A nanobody against elongation factor 1-beta from Nitrososphaerota

The surface this nanobody covered on elongation factor 1-beta from Nitrososphaerota was made almost entirely of beta strands. It offered a hydrophobic patch, built from a tryptophan and several aliphatic side chains, with polar and charged groups alongside. Every structure described here was computed, and every statement about binding was inferred from those models without any measurement.

The target sequence was: MARVLLAVRIMPQDTETDLDALTSELRERLPQGFKLLSVNREAVAFGLMSLVAWFSVPEEEGVTERMESYLSSVKGIGEFNVEAMSRTSD

The starting nanobody sequence was: QLQLVESGGGLVQAGGSMRLSCAASRNIVNFILGWHRQAPGKQRELVAKIFLSLALLADSVKGRFTISRDNTKNTVYLQMNSLKVEDTAVYYCAAEDVDGEPSYWGQGTQVTVSS

This is the structural model for those sequences.
């Protein structure tokens, strides 16, 4: 089955957001068919860290909307942005 | 079951360039490949990762390092430009199986940057 690989930068709401808890929420709320391949921390500014998460999602209609709904449901996320995308079927 | 062997390390002057290679014992298409480094007295840190065409670089090396792969040679590369003394470390190749989570590590290659 073809899949889409996404690198998503996730900005926490503030510098006091617990990044371990945020990572746990990402795993717990992961939709059926989505895989969370990697979560890495990157500094953005003094005192502020971001997460860069790599997801594998099925290549099917509506998957973008499902990703946006999923990330919007995770408490502690301020903003998120897809920084890279690749497809395994191509 | 996946074996990784690093090569290409050595001594280089600050401002110079160096390319590290990591040869894998089998097909690497479905692995997340990466480079980590450990300087004396410090914890091992991520330098770069690559999966298919998706690459992620640590902030400290963005703009100076590039990670790439050649699936026909089962090899991943770290191109290091504008090297700094602070880049001195043992560099390790690592792989993660996206379906099963085992981590595989090479034995490391020393990179020494002289001023």
């Amino acid at each position: 089955m073809a899949r889409v690989l996404l690198a998503v930068r996730i900005m926490p709401q503030d510098t006091e957001t617990d990044l371990d808890a945020l990572t746990s929420e990402l795993r717990e709320r992961l939709p059926q068919g989505f895989k969370l391949l990697s979560v890495n921390r990157e500094a953005v500014a003094f005192g502020l860290m971001s997460l860069v998460a790599w997801f594998s999602v099925p290549e099917e209609e509506g998957v973008t909307e499902r990703m946006e709904s999923y990330l919007s449901s995770v408490k502690g996320i301020g903003e998120f942005n897809v920084e890279a995308m690749s497809r395994t079927s191509d | 079951q996946l074996q990784l062997v690093e090569s290409g390390g050595g001594l280089v002057q600050a401002g110079g360039s160096m390319r590290l290679s990591c040869a894998a014992s089998r097909n690497i298409v479905n692995f997340i490949l990466g480079w980590h480094r450990q300087a004396p007295g410090k914890q091992r840190e991520l330098v770069a990762k690559i999966f298919l065409s998706l690459a992620l670089l640590a902030d400290s090396v963005k703009g100076r390092f590039t990670i790439s792969r050649d699936n026909t040679k089962n090899t991943v590369y770290l191109q290091m430009n504008s090297l700094k003394v602070e880049d001195t470390a043992v560099y390790y190749c690592a792989a993660e199986d996206v379906d099963g989570e085992p981590s595989y590590w090479g034995q490391g290659t020393q990179v020494t940057v002289s001023s």

Residues are numbered sequentially along each chain, without an antibody numbering scheme. CDR2 supplied most of the starting interface. Binder F51 lay against target L5, L37 and W54, and binder L52, L54 and L56 extended the hydrophobic cover, helped by I32 in CDR1. Binder K49 hydrogen bonded to target S38 and N40, and binder S53 to target S86. In CDR3, V98 rested on target L37 and D99 formed a salt bridge with target K35. Framework K62 paired with target E42, although binder D59 and K62 also sat near like charges, target E42 and R9 respectively. Each candidate was made from the best design at that point, called the parent.

The first candidate carried V98→T in CDR3, which was predicted to be advantageous. Threonine has nearly the shape of valine, and it kept the contact with target L37 while replacing a methyl with a hydroxyl, which may suit a partly exposed position. Elsewhere, binder L54 drew away from target A84 and M85, and binder D99 lost its salt bridge, so the contacts did not explain the gain. This candidate became the parent.

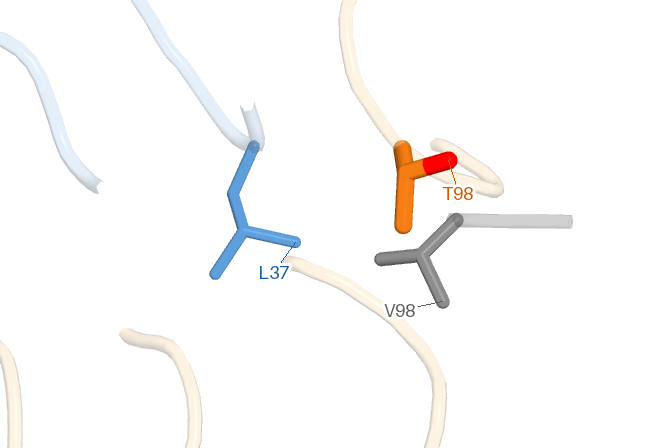
V98→T beside target L37, with the old binder laid onto the new pose, the old side chain gray, the new one orange and the target blue. Throughout, dashed lines are the polar contacts of just the one model drawn; the text counts only contacts that most of the models share.

Combining T98→F and D99→L in CDR3 was predicted to destabilize the complex severely. In the parent, T98 leaned on target L37, while D99 only grazed target R27, L36 and L37. The candidate could not be placed reliably on the target. A phenyl ring may have been too bulky here, or the loop may have needed its aspartate.

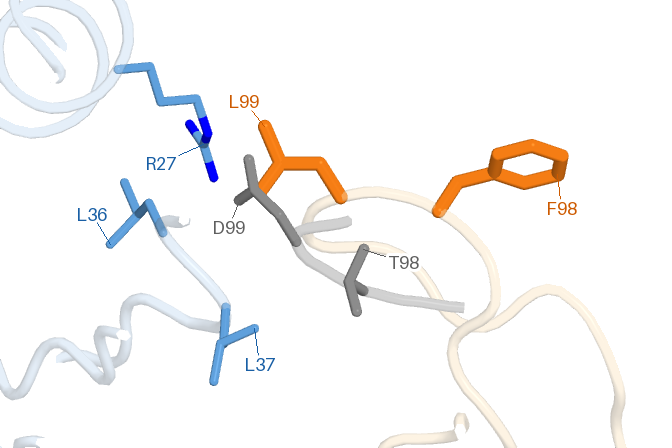
T98→F and D99→L laid onto the parent's pose, near target R27, L36 and L37.

With L54→H in CDR2 and D99→I in CDR3, predicted binding was much weaker. Binder L54 had been nestled against target L5 and W54, where a polar imidazole would plausibly fit less well than leucine. No dependable pose emerged, however, and the loss of the aspartate could also have contributed.

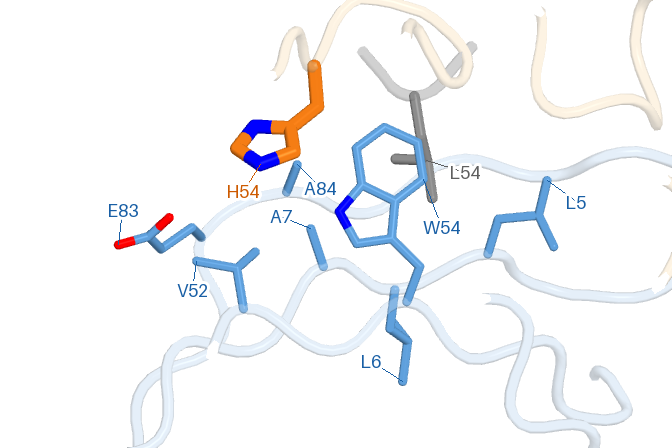
Binder L54→H among target L5, L6, A7, V52, W54, E83 and A84.

The CDR2 pair S53→G and A55→T was predicted to stabilize the complex. Glycine gave up the serine's hydrogen bond to target S86, threonine brushed target W54 as lightly as alanine had, and binder L56 lost a contact with target N40. Nothing in these contacts accounted for the improvement, though glycine may have let the loop turn with less strain. Both mutations were carried forward.

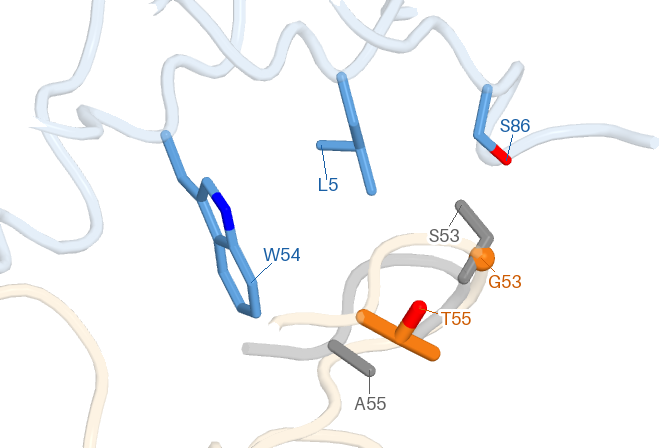
S53→G and A55→T with target L5, W54 and S86.

L33→M in CDR1 was predicted to be tolerated, leaving the design about level with the parent. Neither side chain made a lasting contact with the target. Binder L54 picked up a contact with target A7, to no evident benefit, and the parent was retained.

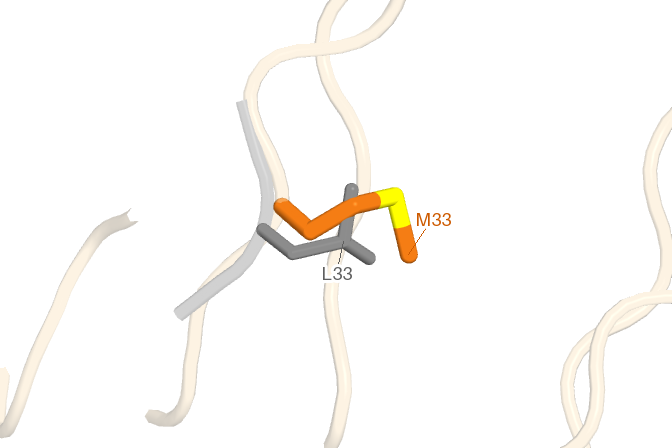
L33→M, with no target residue near enough to draw.

A candidate with L54→I and D99→E was predicted to bind far more weakly. The parent's L54 fitted against target L5, W54 and A84, whereas D99 by now had no regular partner. Both mutations preserved the general chemistry, yet the model found no convincing complex. Isoleucine's branch near the backbone may have disturbed CDR2, but an effect of the longer glutamate could not be excluded.

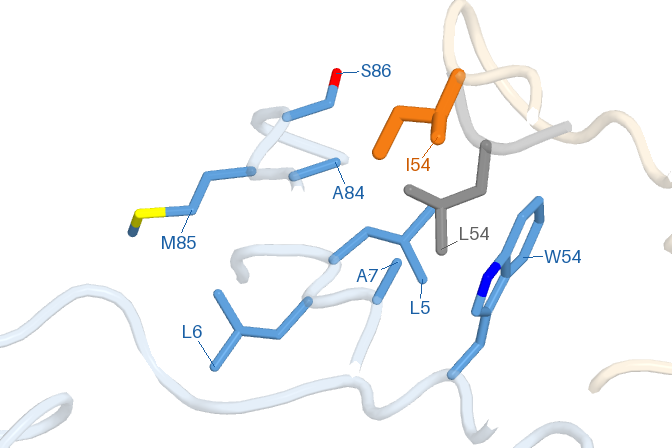
Binder L54→I with target L5, A7, W54, A84 and their neighbours.

Pairing L54→H with D99→P was predicted to be very damaging. Histidine again put a polar ring where leucine had met target L5, W54 and A84, and proline would have restricted the CDR3 backbone. The binding geometry became uncertain, and the two mutations could not be judged separately.

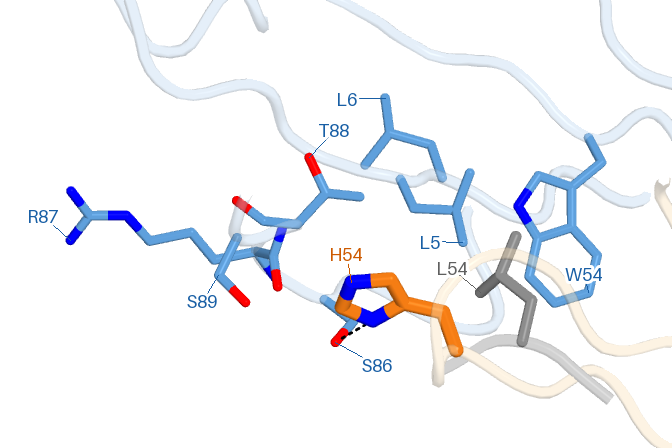
Binder L54→H with target L5, L6, W54 and the stretch from S86 to S89.

K49→W and L56→Y, both in CDR2, were predicted to destabilize the complex greatly. Binder K49 had lain along target W54 while hydrogen bonding to S38 and N40, and binder L56 had covered target V52 and W54. No trustworthy pose remained. Tryptophan cannot reproduce the bonding of a lysine amine, and two large rings may have crowded the target's own tryptophan.

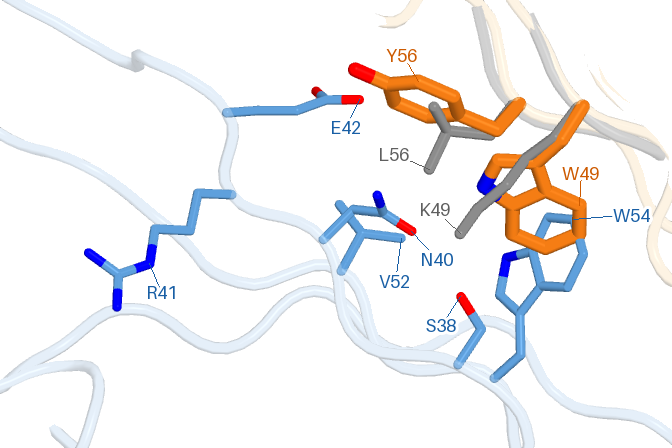
K49→W and L56→Y laid onto the parent's pose, with target S38, N40, R41, E42, V52 and W54.

When L56→K was combined with D99→I, predicted binding fell sharply. The nanobody had no well-defined position, so there were no new contacts to inspect. A full charge may have been costly where leucine had shielded target V52 and W54, although this candidate also shared the loss of binder D99 with several earlier failures.

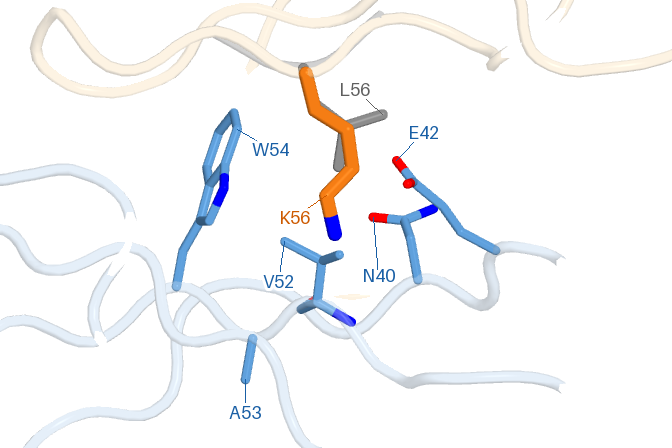
L56→K laid onto the parent's pose, near target N40, E42, V52, A53 and W54.

The adjacent mutations G53→L and L54→V gave weaker predicted binding. The new leucine found no steady partner, and the shorter valine met target A7 and W54 in place of L5, W54 and A84. The pose shifted, bringing binder I32, L52 and L56 onto target W54, S86 and N40 respectively, and separating the like charges at the framework. These gains apparently did not offset the loss of the leucine's reach, the glycine's flexibility, or both.

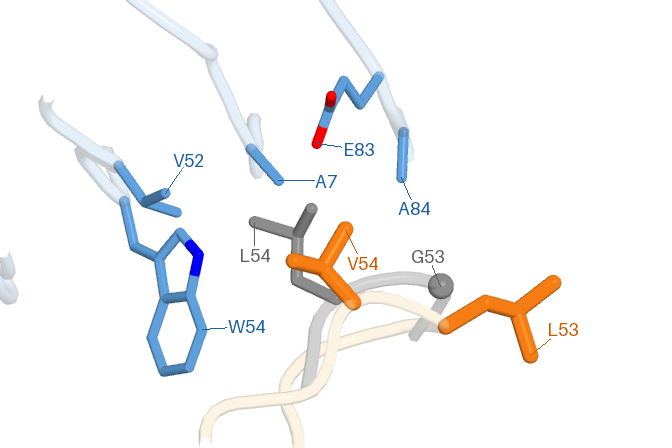
G53→L and L54→V with target A7, V52, W54, E83 and A84, the old binder laid onto the new pose.

I32→P in CDR1, together with F51→L, G53→H and T55→I in CDR2, was predicted to be highly damaging. Of the residues replaced, only F51 had been firmly engaged, spanning target L5, L37 and W54. Losing that ring was a plausible cause, but adding a proline and removing a glycine could also have reshaped the loops, and there was no reliable model to decide between them.

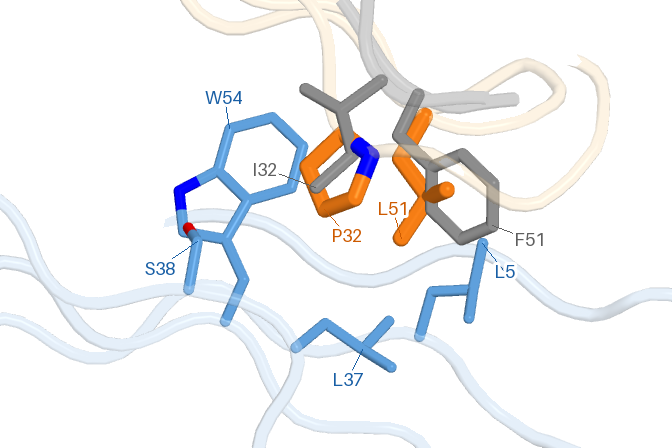
F51→L and I32→P with target L5, L37, S38 and W54.

For F51→Y with L56→D, predicted binding was far weaker. Tyrosine retained the ring that had covered target L5, L37 and W54, whereas aspartate brought a short, charged side chain to the site on target V52 and W54, near the acidic E42. The complex was not modelled with any certainty, but on chemical grounds the aspartate was the likelier problem.

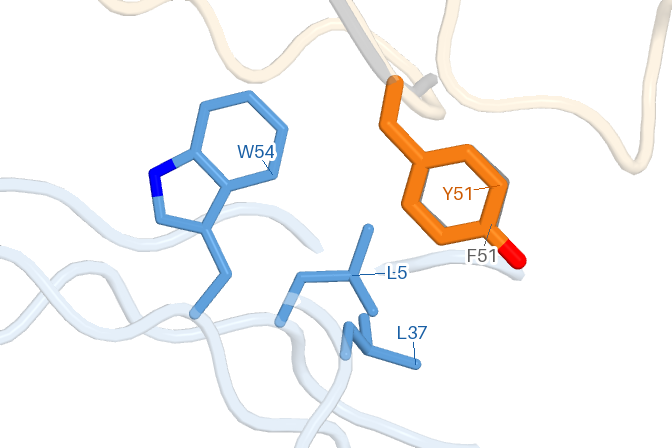
F51→Y laid onto the parent's pose, with target L5, L37 and W54.

L33→M with F51→Y was predicted to be tolerated, with no appreciable change. Tyrosine lay on target L5, L37 and W54 just as phenylalanine had, and methionine stayed out of the interface. This pointed to L56→D as the main liability in the preceding candidate. The parent remained as it was.

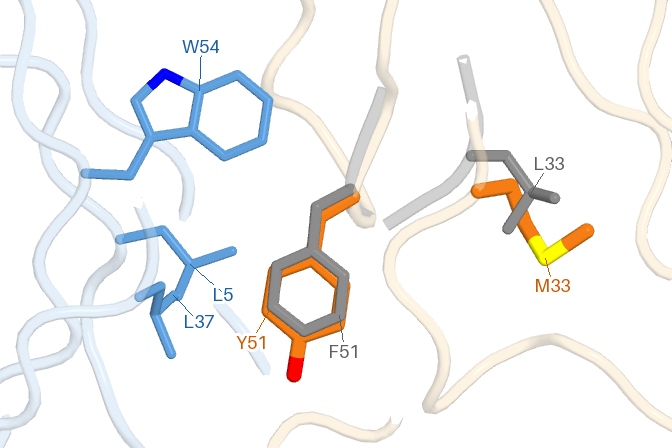
F51→Y and L33→M with target L5, L37 and W54.

A candidate spanning all three CDRs, with N30→D, L33→M, L57→Y and P102→K, left predicted binding essentially unchanged. Binder positions 30, 33 and 102 had no persistent target contact before or after, and tyrosine at 57 skimmed target E42 as leucine had. Their peripheral location probably explained why changes of size and charge mattered so little. The candidate was not adopted.

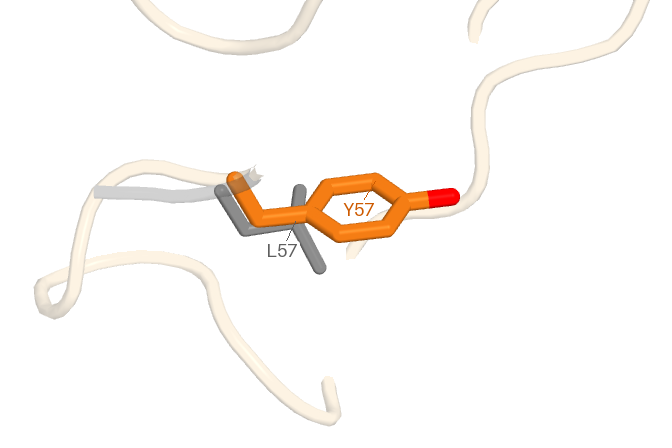
L57→Y, with no target residue within drawing distance.

L52→N in CDR2 was predicted to destabilize the complex. Leucine had rested on target L5 and on T88 in a loop, while asparagine made only glancing contact with target S86, R87 and T88. A new contact between binder L54 and target A7 did not compensate. As a single mutation, this was good evidence that the models preferred hydrophobic cover at this end of the patch.

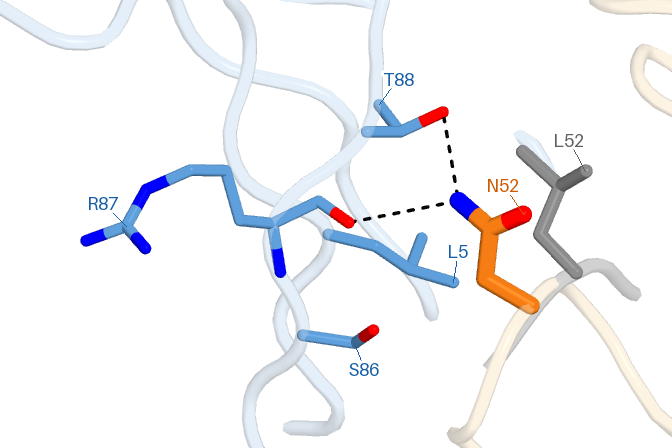
Binder L52→N with target L5, S86, R87 and T88.

The combination of L33→M, F51→Y, L56→Q and S103→T was predicted to be advantageous. Glutamine kept leucine's packing against target V52 and W54 and added hydrogen bonds to target N40, E42 and W54. Binder E96 also gained a hydrogen bond to target S38, and binder L54 reached target M85. Y51 preserved the aromatic contacts, while M33 and the CDR3 residue T103 stayed clear of the target.

Since L33→M and F51→Y had been neutral together, glutamine was the likeliest contributor, although it was not separated from S103→T. Its methylenes can cover a hydrophobic surface while its neutral amide both donates and accepts hydrogen bonds, without the charge of lysine or aspartate or the bulk of tyrosine. All four mutations passed into the new parent.

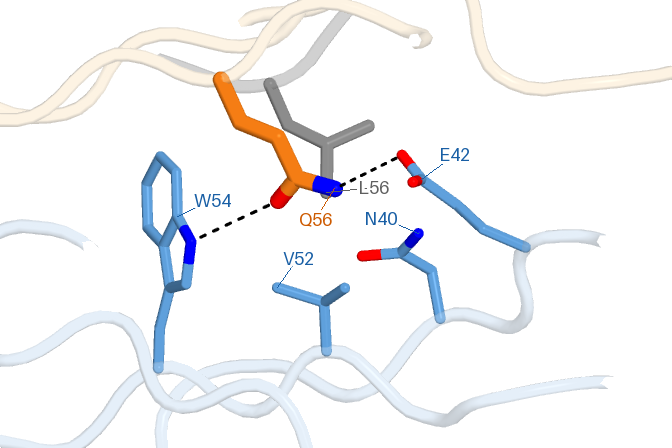
L56→Q with target N40, E42, V52 and W54.

With L57→Y in CDR2 and E101→G in CDR3, predicted binding was stronger. Position 57 still only brushed target E42, and position 101 had no steady contact either way. Binder D59 no longer sat close to target E42, which may have eased repulsion, but the direct contacts offered no explanation and neither mutation could be credited alone. Both were kept.

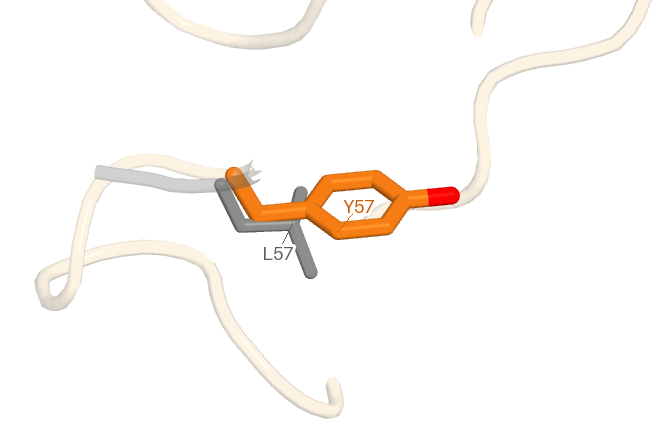
L57→Y, shown without target residues because none lay close enough.

Y51→I in CDR2 was predicted to be severely damaging. Isoleucine still touched target L5 and W54 but no longer reached L37. The hydrogen bonds from binder Q56 to target W54 and from binder E96 to target S38 also disappeared. Hydrophobicity alone therefore seemed insufficient: a broad ring probably bridged the patch and held the surrounding polar groups in register.

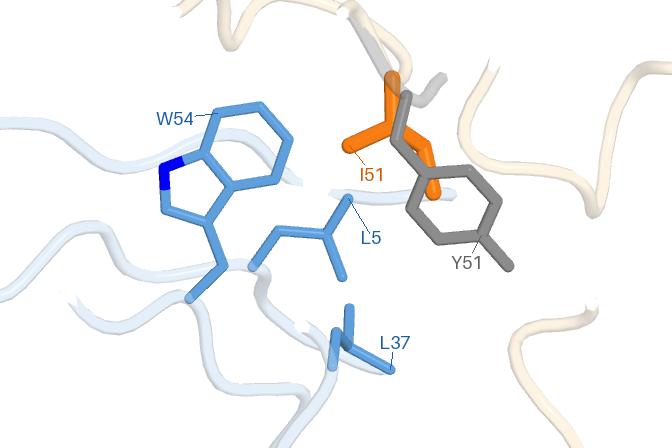
Y51→I with target L5, L37 and W54.

K49→M with Y51→F was predicted to weaken binding drastically. No credible pose was obtained. Phenylalanine had served at position 51 in earlier parents, so suspicion fell on the methionine. It could mimic the aliphatic stem that lysine laid on target W54, but it lacked the amine that bonded to target S38 and N40.

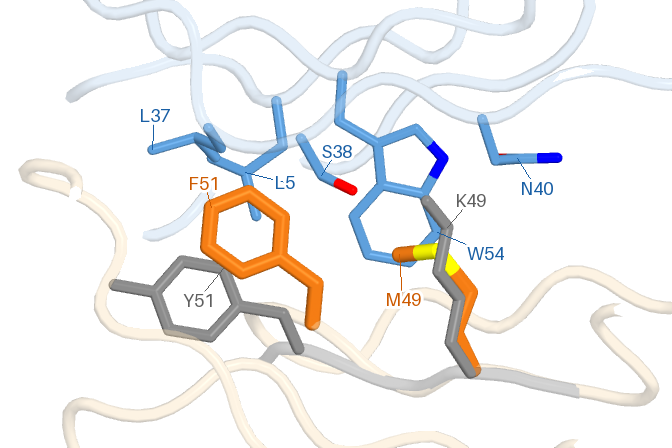
K49→M and Y51→F laid onto the parent's pose, with target L5, L37, S38, N40 and W54.

The best design overall was the parent produced by L57→Y and E101→G, which also carried L33→M, F51→Y, S53→G, A55→T, L56→Q, V98→T and S103→T. Its predicted binding was much stronger than that of the starting nanobody, and its interface was modelled with confidence.

Its sequence was: QLQLVESGGGLVQAGGSMRLSCAASRNIVNFIMGWHRQAPGKQRELVAKIYLGLTQYADSVKGRFTISRDNTKNTVYLQMNSLKVEDTAVYYCAAEDTDGGPTYWGQGTQVTVSS

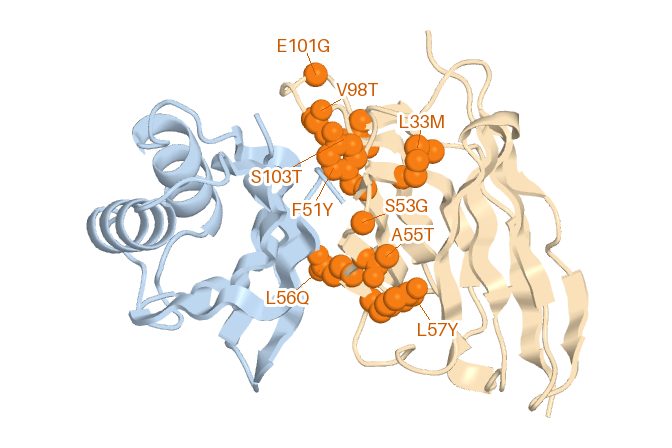
The whole final complex, with the target pale blue, the binder pale orange and the side chains that differ from the start as orange spheres.

The predictions favored a binder whose CDR2 covered target L5, L37 and W54 and bonded to the polar groups beside them. That meant an aromatic ring, phenylalanine or tyrosine, at binder position 51, and leucines at 52 and 54. It also meant side chains able both to pack and to hydrogen bond: lysine at 49 for target S38 and N40, and glutamine at 56 for target N40, E42 and W54. Around this core, binder I32 and T98 covered target L37, E96 bonded to target S38, and D99 again paired with target K35. Glycine at 53 and threonine at 55 were favored as a pair, while binder positions 30, 33, 57 and 101 to 103 accepted the changes tried.

The clearest things to avoid were an aliphatic side chain at binder position 51 and a small polar one at 52. With less certainty, because these mutations always came in combination, the predictions also disfavored replacing binder K49, L54 or D99, or placing a charge or a bulky ring at 56.